Designing a Minibinder for Ribosomal Silencing Factor RsfS

The binder covers a stretch of bacterial RsfS where strands run beside short helices and a loop. This surface is rich in aromatic side chains, with charged groups scattered among them. Every structure and binding outcome here comes from computation rather than experiment.

Target sequence: MAKAEAHLALSRLDDPRRQAARARTRTGDPEATARRAAAAALEKKAGDVVLIDLRKHSSYADFLVVCSGTNDRQLEAIAEGVEKTLRESGERPIGSEGARGGRWVLLDFGDVVVHVFAEDERAYYDLEGLWSDAPVEHVGGSV

Starting binder: MDEEERRAEIERLLSYIAFISAVIERLERKGEDGDDPVVYSMLRYYRKRRETLERELRELMAEE

The binder has 64 residues, forming two helices joined by a loop. Helix 1 runs from the target's Ser59 and Tyr60, past Trp131 and Leu130, to Tyr124 and Tyr125. Helix 2 crosses the target's Trp104, Leu106 and Phe117 and reaches the acidic Glu97 and Asp108. Substitutions always refer to the binder. Each candidate is built from and compared with the incumbent, the best design so far, which stays in place unless a candidate outranks it.

1. What does L14F+Y16L+R49I do? Prediction: it ranks about the same. Position 14 in helix 1 stays clear of the target. Nearby, Leu16 still rests against the target's Ser59 and Tyr60 but lacks tyrosine's hydrogen bond to the Ser59 backbone. In helix 2, Ile49 trades a salt bridge with the target's Asp108 for contact with Tyr60. The binder moves and its Tyr46 leaves the target's His115, so gains and losses may cancel.

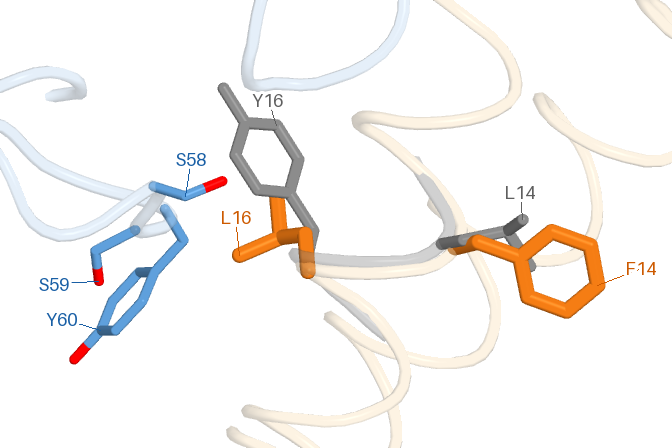
Y16L and L14F with the target's Ser58, Ser59 and Tyr60; old side chains are gray, new ones orange and target residues blue. Dashes in these pictures mark polar contacts in a single prediction; the description keeps to bonds found in a majority of the models.

2. How does A22K, in helix 1, compare? Prediction: the ranking is essentially unchanged. Ala22 only grazes the target's Leu130, and Lys22 finds no lasting partner as the binder resettles. This peripheral position appears to have room for a flexible, charged side chain.

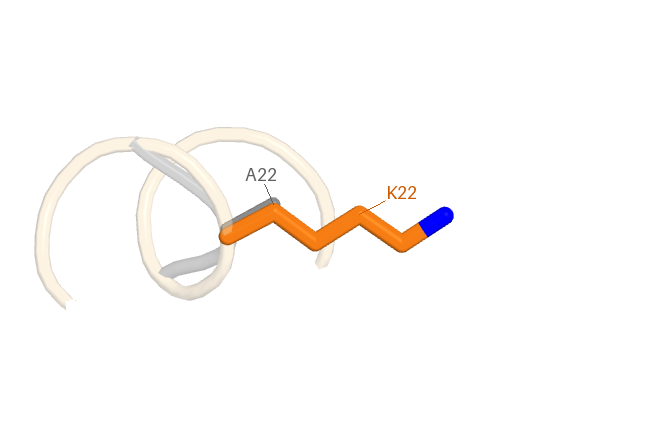
A22K, with no target residue near enough to be drawn.

3. What follows from A8V+R26Y+Y45R? Prediction: it ranks worse, with no reliable bound arrangement. Ala8 lies outside the interface. Arg26 in helix 1 normally pairs with the target's Asp126, while Tyr45 in helix 2 lies over Glu97 and Leu106 and hydrogen-bonds to Asp108. Arginine at 45 complements those acids but may cover the leucine less well than a ring. The effects cannot be separated.

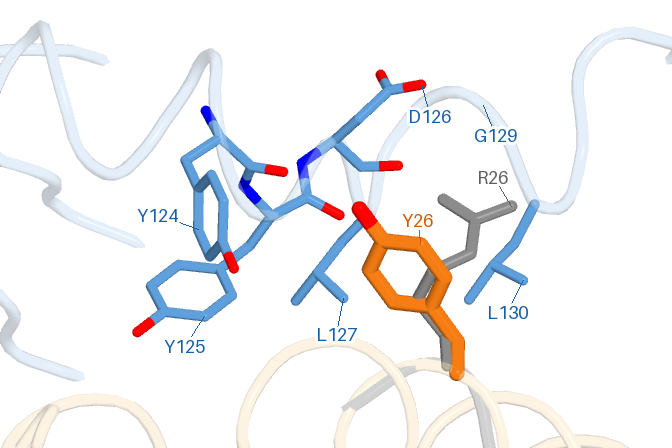
R26Y beside the target's Tyr125, Asp126, Leu127 and Leu130.

4. Where does R26I+V39M+Y46N rank? Prediction: lower, and its placement is uncertain. Ile26 cannot reproduce arginine's bonds to the target's Asp126. In helix 2, methionine lengthens a side chain that sits against the target's Tyr125, and asparagine removes the ring that meets and hydrogen-bonds to His115. Any of these could contribute.

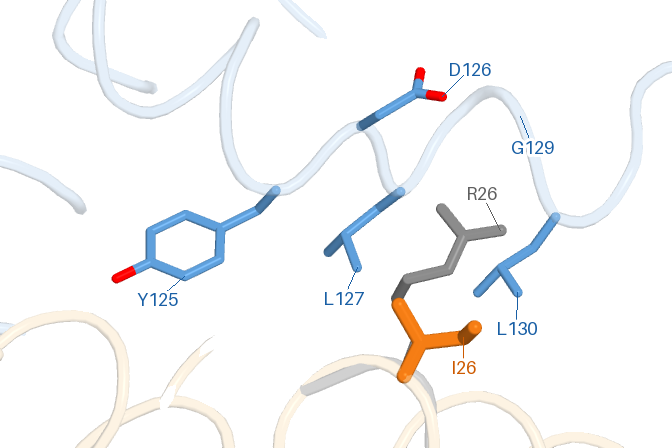
R26I beside the target's Asp126, Leu127 and Leu130.

5. How does R7P+A22V+R26I fare? Prediction: it ranks worse and yields no trustworthy complex. All three sites are in helix 1. Arg7 has no target partner, but proline can disrupt a helix. Val22 adds branching near the target's Leu130, and Ile26 again gives up the polar links to Asp126. Both folding and the interface may suffer.

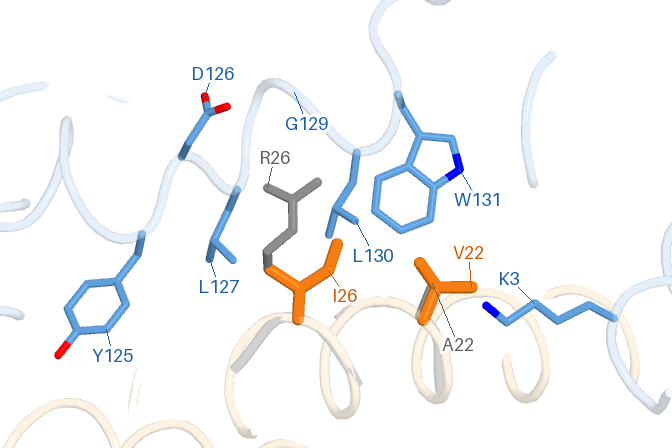
R26I and A22V near the target's Asp126, Leu130 and Trp131.

6. What is the effect of E4Y+E9R+V38M? Prediction: it is expected to diminish binding, and no dependable arrangement emerges. Glu4 and Glu9, early in helix 1, do not engage the target. Val38 in helix 2 nestles among the target's Arg103, Trp104 and Tyr125, where methionine may be too long, although removing two negative charges could also matter.

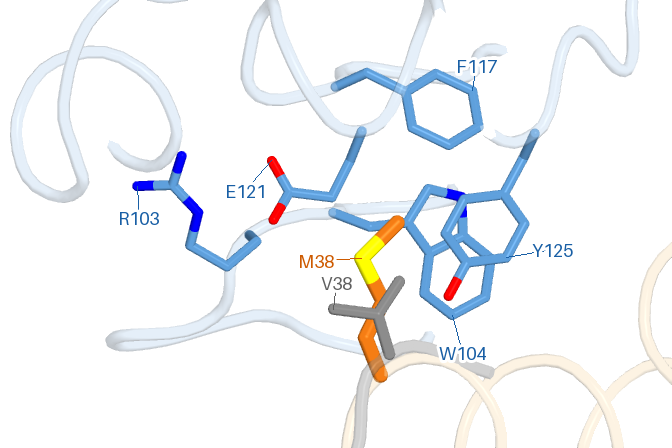
V38M among the target's Arg103, Trp104, Glu121 and Tyr125.

7. What happens with R12E+F19Y+R49F? Prediction: it ranks lower, without a convincing fit. Arg12 is off the interface. Phe19 in helix 1 lies against the target's Tyr60 and Trp131, where an added hydroxyl might cause crowding. Phe49 cannot bridge to the target's Asp108, but candidate 1 tolerates losing that bridge, so this alone is an unlikely explanation.

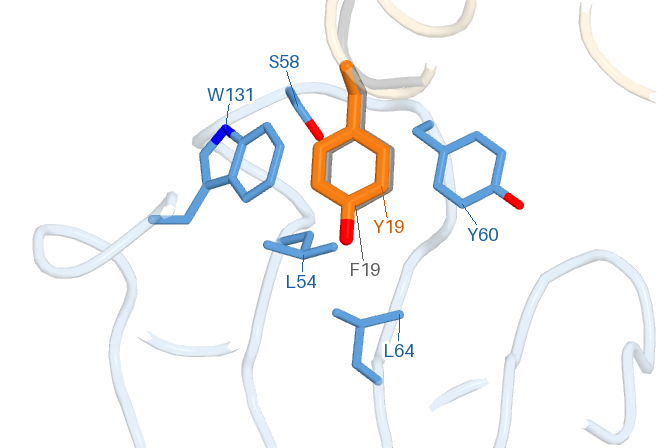
F19Y beside the target's Ser58, Tyr60 and Trp131.

8. How does R12Q+Y16F+F19L, all in helix 1, compare? Prediction: it ranks worse, and where it sits is unclear. Position 12 has no contact to lose. Phe16 lacks the hydroxyl that bonds to the target's Ser59, as does the tolerated Leu16 of candidate 1. Leu19 puts a smaller, still nonpolar group beside the target's Tyr60 and Trp131. The contacts do not settle the cause.

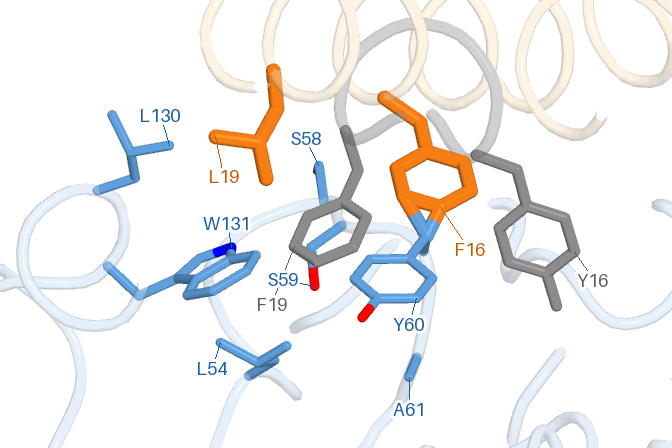
Y16F and F19L near the target's Ser59, Tyr60 and Trp131.

9. What does E32R+S41A+K48R do? Prediction: it ranks better and becomes the incumbent. Arg32 in the loop stays unengaged. In helix 2, Ala41 keeps serine's contact with the target's Trp104 and adds Ala99, a suitably nonpolar neighbour. Arg48 forms a salt bridge with the target's Glu97 that lysine does not. As the binder repositions, its Pro37 meets the target's Arg100 and its Ile20 leaves Tyr60. Both helix substitutions plausibly help, though neither is tested alone.

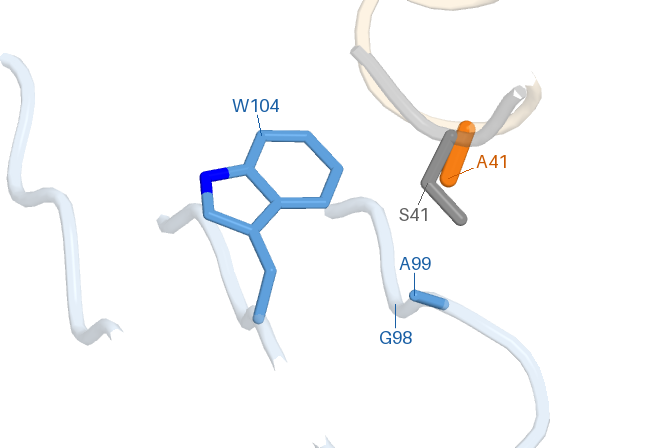
S41A beside the target's Gly98, Ala99 and Trp104.

10. Where does P37L+Y46V+T52E, all in helix 2, rank? Prediction: far lower, with no credible bound model. Leu37 replaces the rigid proline that touches the target's Arg100, and Thr52 has no partner to lose. Val46 is too short and nonpolar to make tyrosine's hydrogen bond with the target's His115. As in candidate 4, losing the ring at 46 is a suspect.

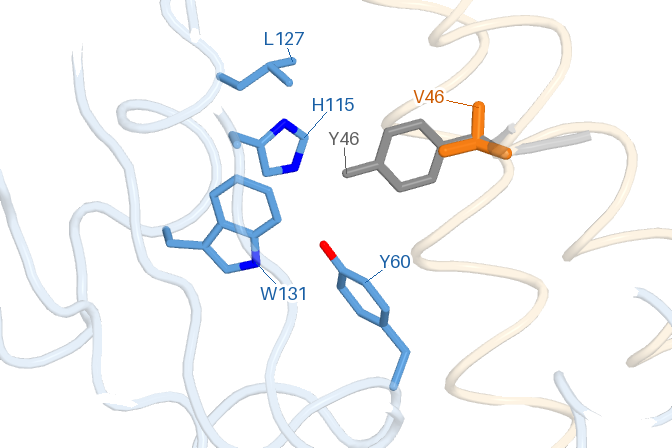
Y46V near the target's Tyr60, His115 and Trp131.

11. How does K30F+V38Q+V39I fare? Prediction: it ranks far worse and cannot be placed with confidence. Lys30 in helix 1 lies along the target's Tyr124 and Tyr125, hydrogen-bonding to the Tyr124 backbone as phenylalanine's side chain cannot. Val38 is now enclosed by the target's Ala99, Arg103, Trp104, Glu121 and Tyr125, probably a poor site for a longer, polar glutamine. Ile39 adds bulk beside Tyr125.

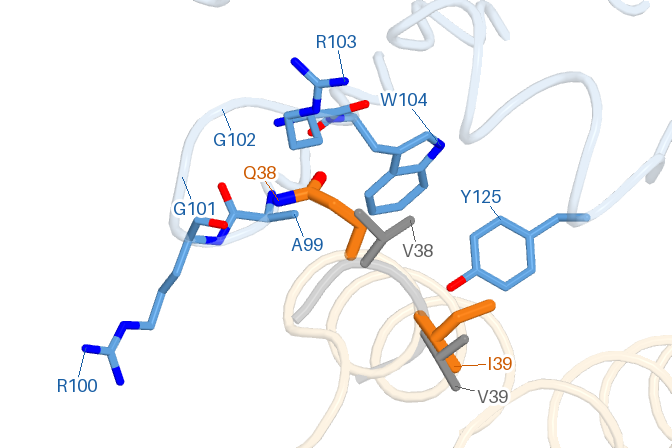
V38Q and V39I near the target's Ala99, Arg103, Trp104 and Tyr125.

12. What follows from A41D+R44Q+R55Q in helix 2? Prediction: the candidate ranks worse. Asp41 brings charge against the target's Trp104 and loses Ala99, while neutral Gln44 gives up the salt bridge with Glu97. Position 55 remains free. The binder's Pro37 also leaves the target's Arg100, and a bridge gained between Arg26 and the target's Asp126 apparently cannot compensate.

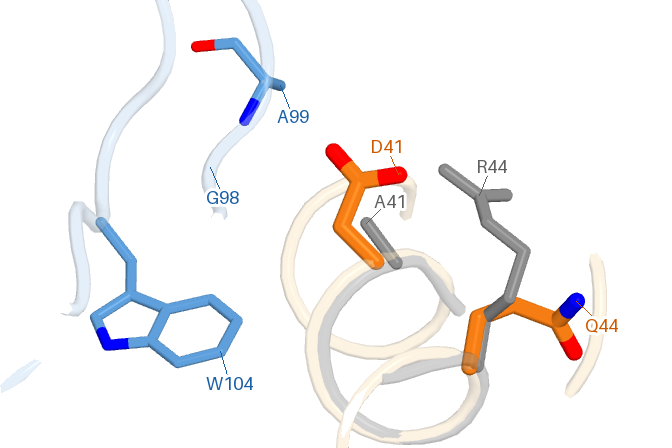
A41D and R44Q with the target's Gly98, Ala99 and Trp104.

13. What is the effect of F19S, in helix 1? Prediction: it is expected to boost binding greatly, and it becomes the incumbent. In the preceding incumbent, Phe19 leans on the target's Leu130 and Trp131. Ser19 instead hydrogen-bonds to the target's Ser59 and the backbone of Tyr60. The binder settles differently, bringing its Ser15 against the target's Ser58 and its Ile20 back to Tyr60. A small polar group seems to let the helix approach this loop, which the bulkier tyrosine and leucine may not allow. Here the credit belongs to a single substitution.

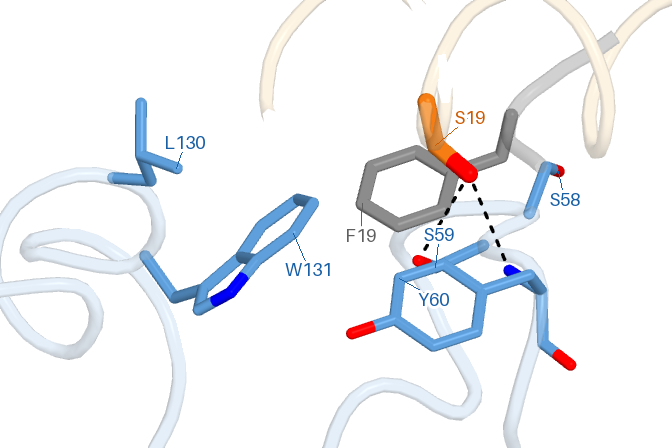
F19S among the target's Ser59, Tyr60, Leu130 and Trp131.

14. How does R26Y+R49K+L53F compare? Prediction: it ranks higher and takes over as incumbent. Tyr26 surrenders the bonds to the target's Asp126 but hydrogen-bonds to the Tyr125 backbone and spreads over Tyr125, Leu127 and Leu130. In helix 2, Lys49 keeps the bridge to the target's Asp108 and moves its backbone-directed hydrogen bond from Tyr60 to Ala23. Phe53 reaches the target's Ala23, Arg24 and Tyr60, where leucine has no contact. The binder shifts, and the broader coverage probably explains the gain. Since R26Y also appears in the lower-ranked candidate 3, its own contribution remains uncertain.

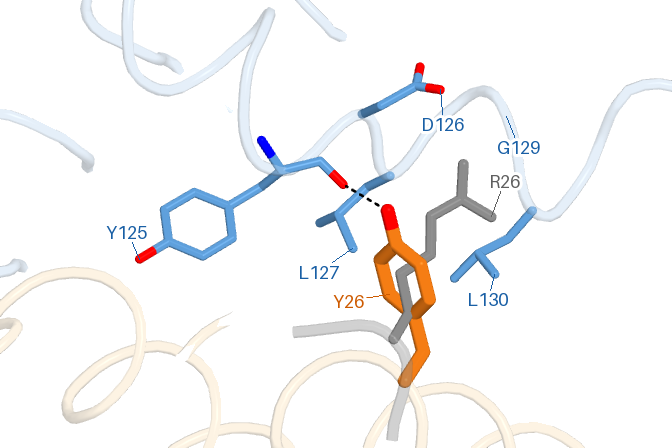
R26Y beside the target's Tyr125, Asp126, Leu127 and Leu130.

15. What happens with Y16K+R47F+M61E? Prediction: it ranks roughly level. Lys16 keeps contact with the target's Tyr60 and bonds to its backbone, but drops tyrosine's contacts with Arg24, Ser58 and Ser59. Positions 47 and 61 in helix 2 stay off the interface. The repositioned binder loses the hydrogen bonds from its Ser19 to the Tyr60 backbone and from its Tyr46 to the target's His115. New links, including Asp35 with the target's Arg100 and Ser15 with Ser58, may offset this.

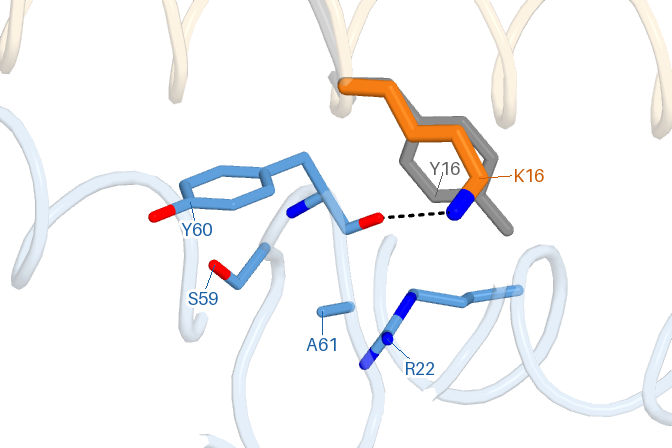
Y16K near the target's Arg22, Ser59 and Tyr60.

16. Where does K30R+Y46V+F53Y rank? Prediction: far lower. Arg30 in helix 1 still hydrogen-bonds with the target's Tyr124 and touches Tyr125, though it no longer lies against Tyr124. In helix 2, Val46 loses the hydrogen bonds to the target's Tyr60 and His115 and only brushes Tyr60. Tyr53 retains Ala23 but not Arg24 or Tyr60, and the binder's Tyr16 slips off the target's Ser58. Thinner coverage around Tyr60 is a likely cause.

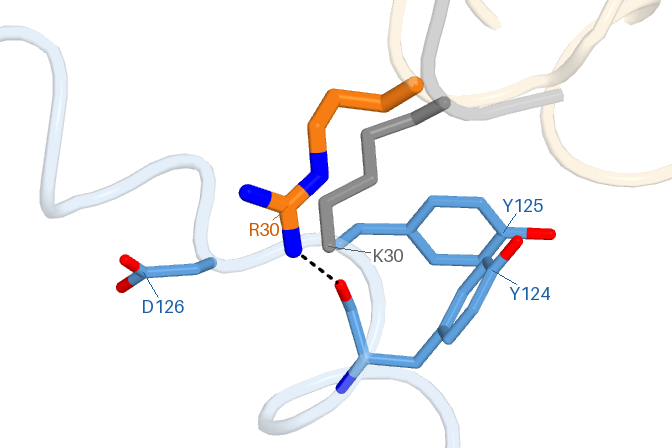
K30R beside the target's Tyr124, Tyr125 and Asp126.

17. What does V23M+V38E+Y45W do? Prediction: it ranks far worse, with no reliable arrangement on the target. Met23 lengthens a helix 1 side chain seated against the target's Leu130 and Trp131. In helix 2, Glu38 puts a negative charge in valine's enclosed site near the target's Glu121, and Trp45 replaces the hydroxyl bonded to Asp108 with a larger ring system. Crowding or charge repulsion could be responsible.

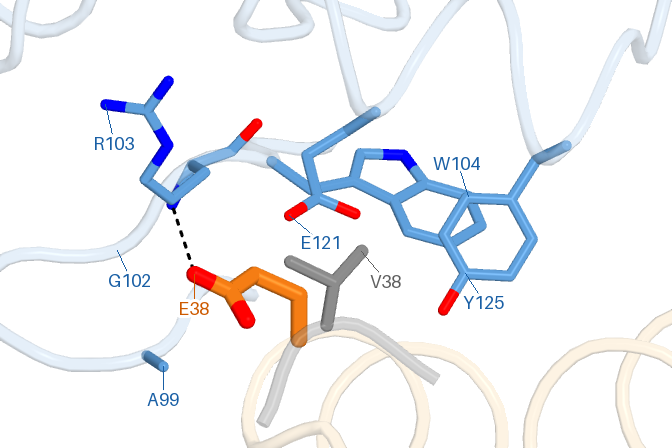
V38E among the target's Arg103, Trp104, Glu121 and Tyr125.

The best design overall is candidate 14, which carries F19S+R26Y+E32R+S41A+K48R+R49K+L53F. It ranks far better than the start, and its interface is predicted with confidence.

Final binder: MDEEERRAEIERLLSYIASISAVIEYLERKGRDGDDPVVYAMLRYYRRKRETFERELRELMAEE

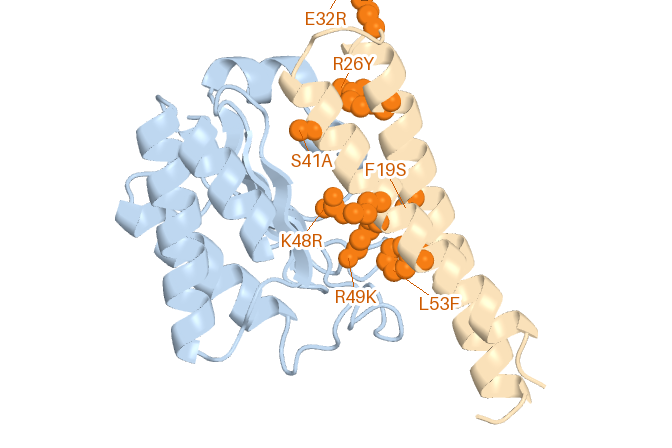
The final complex, with the target pale blue, the binder pale orange and side chains that differ from the start as orange spheres.

Along helix 1, the predictions most clearly favor a small hydrogen-bonding serine at binder position 19, facing the target's Ser59 and Tyr60. The best design also sets Val23 against Leu130 and Trp131, Tyr26 over Leu127 and Leu130, and Lys30 along Tyr124 and Tyr125. Positions 16 and 22 tolerate some variation.

Along helix 2, the predictions favor compact nonpolar side chains at 38, 39 and 41, with Met42 alongside, around the target's Trp104 and Tyr125. They favor tyrosines at 45 and 46, toward Leu106, Asp108, His115 and Tyr60, and phenylalanine at 53, toward Ala23, Arg24 and Tyr60. Positive side chains at 44, 48 and 49 complement the target's Glu97 and Asp108.

The changes to avoid are longer or polar side chains at 38, small ones at 46, an acid at 41, isoleucine at 26 and replacements for Lys30 or Tyr45. Every candidate carrying one of these ranks lower, but each also carries other substitutions, so these cautions are inferences.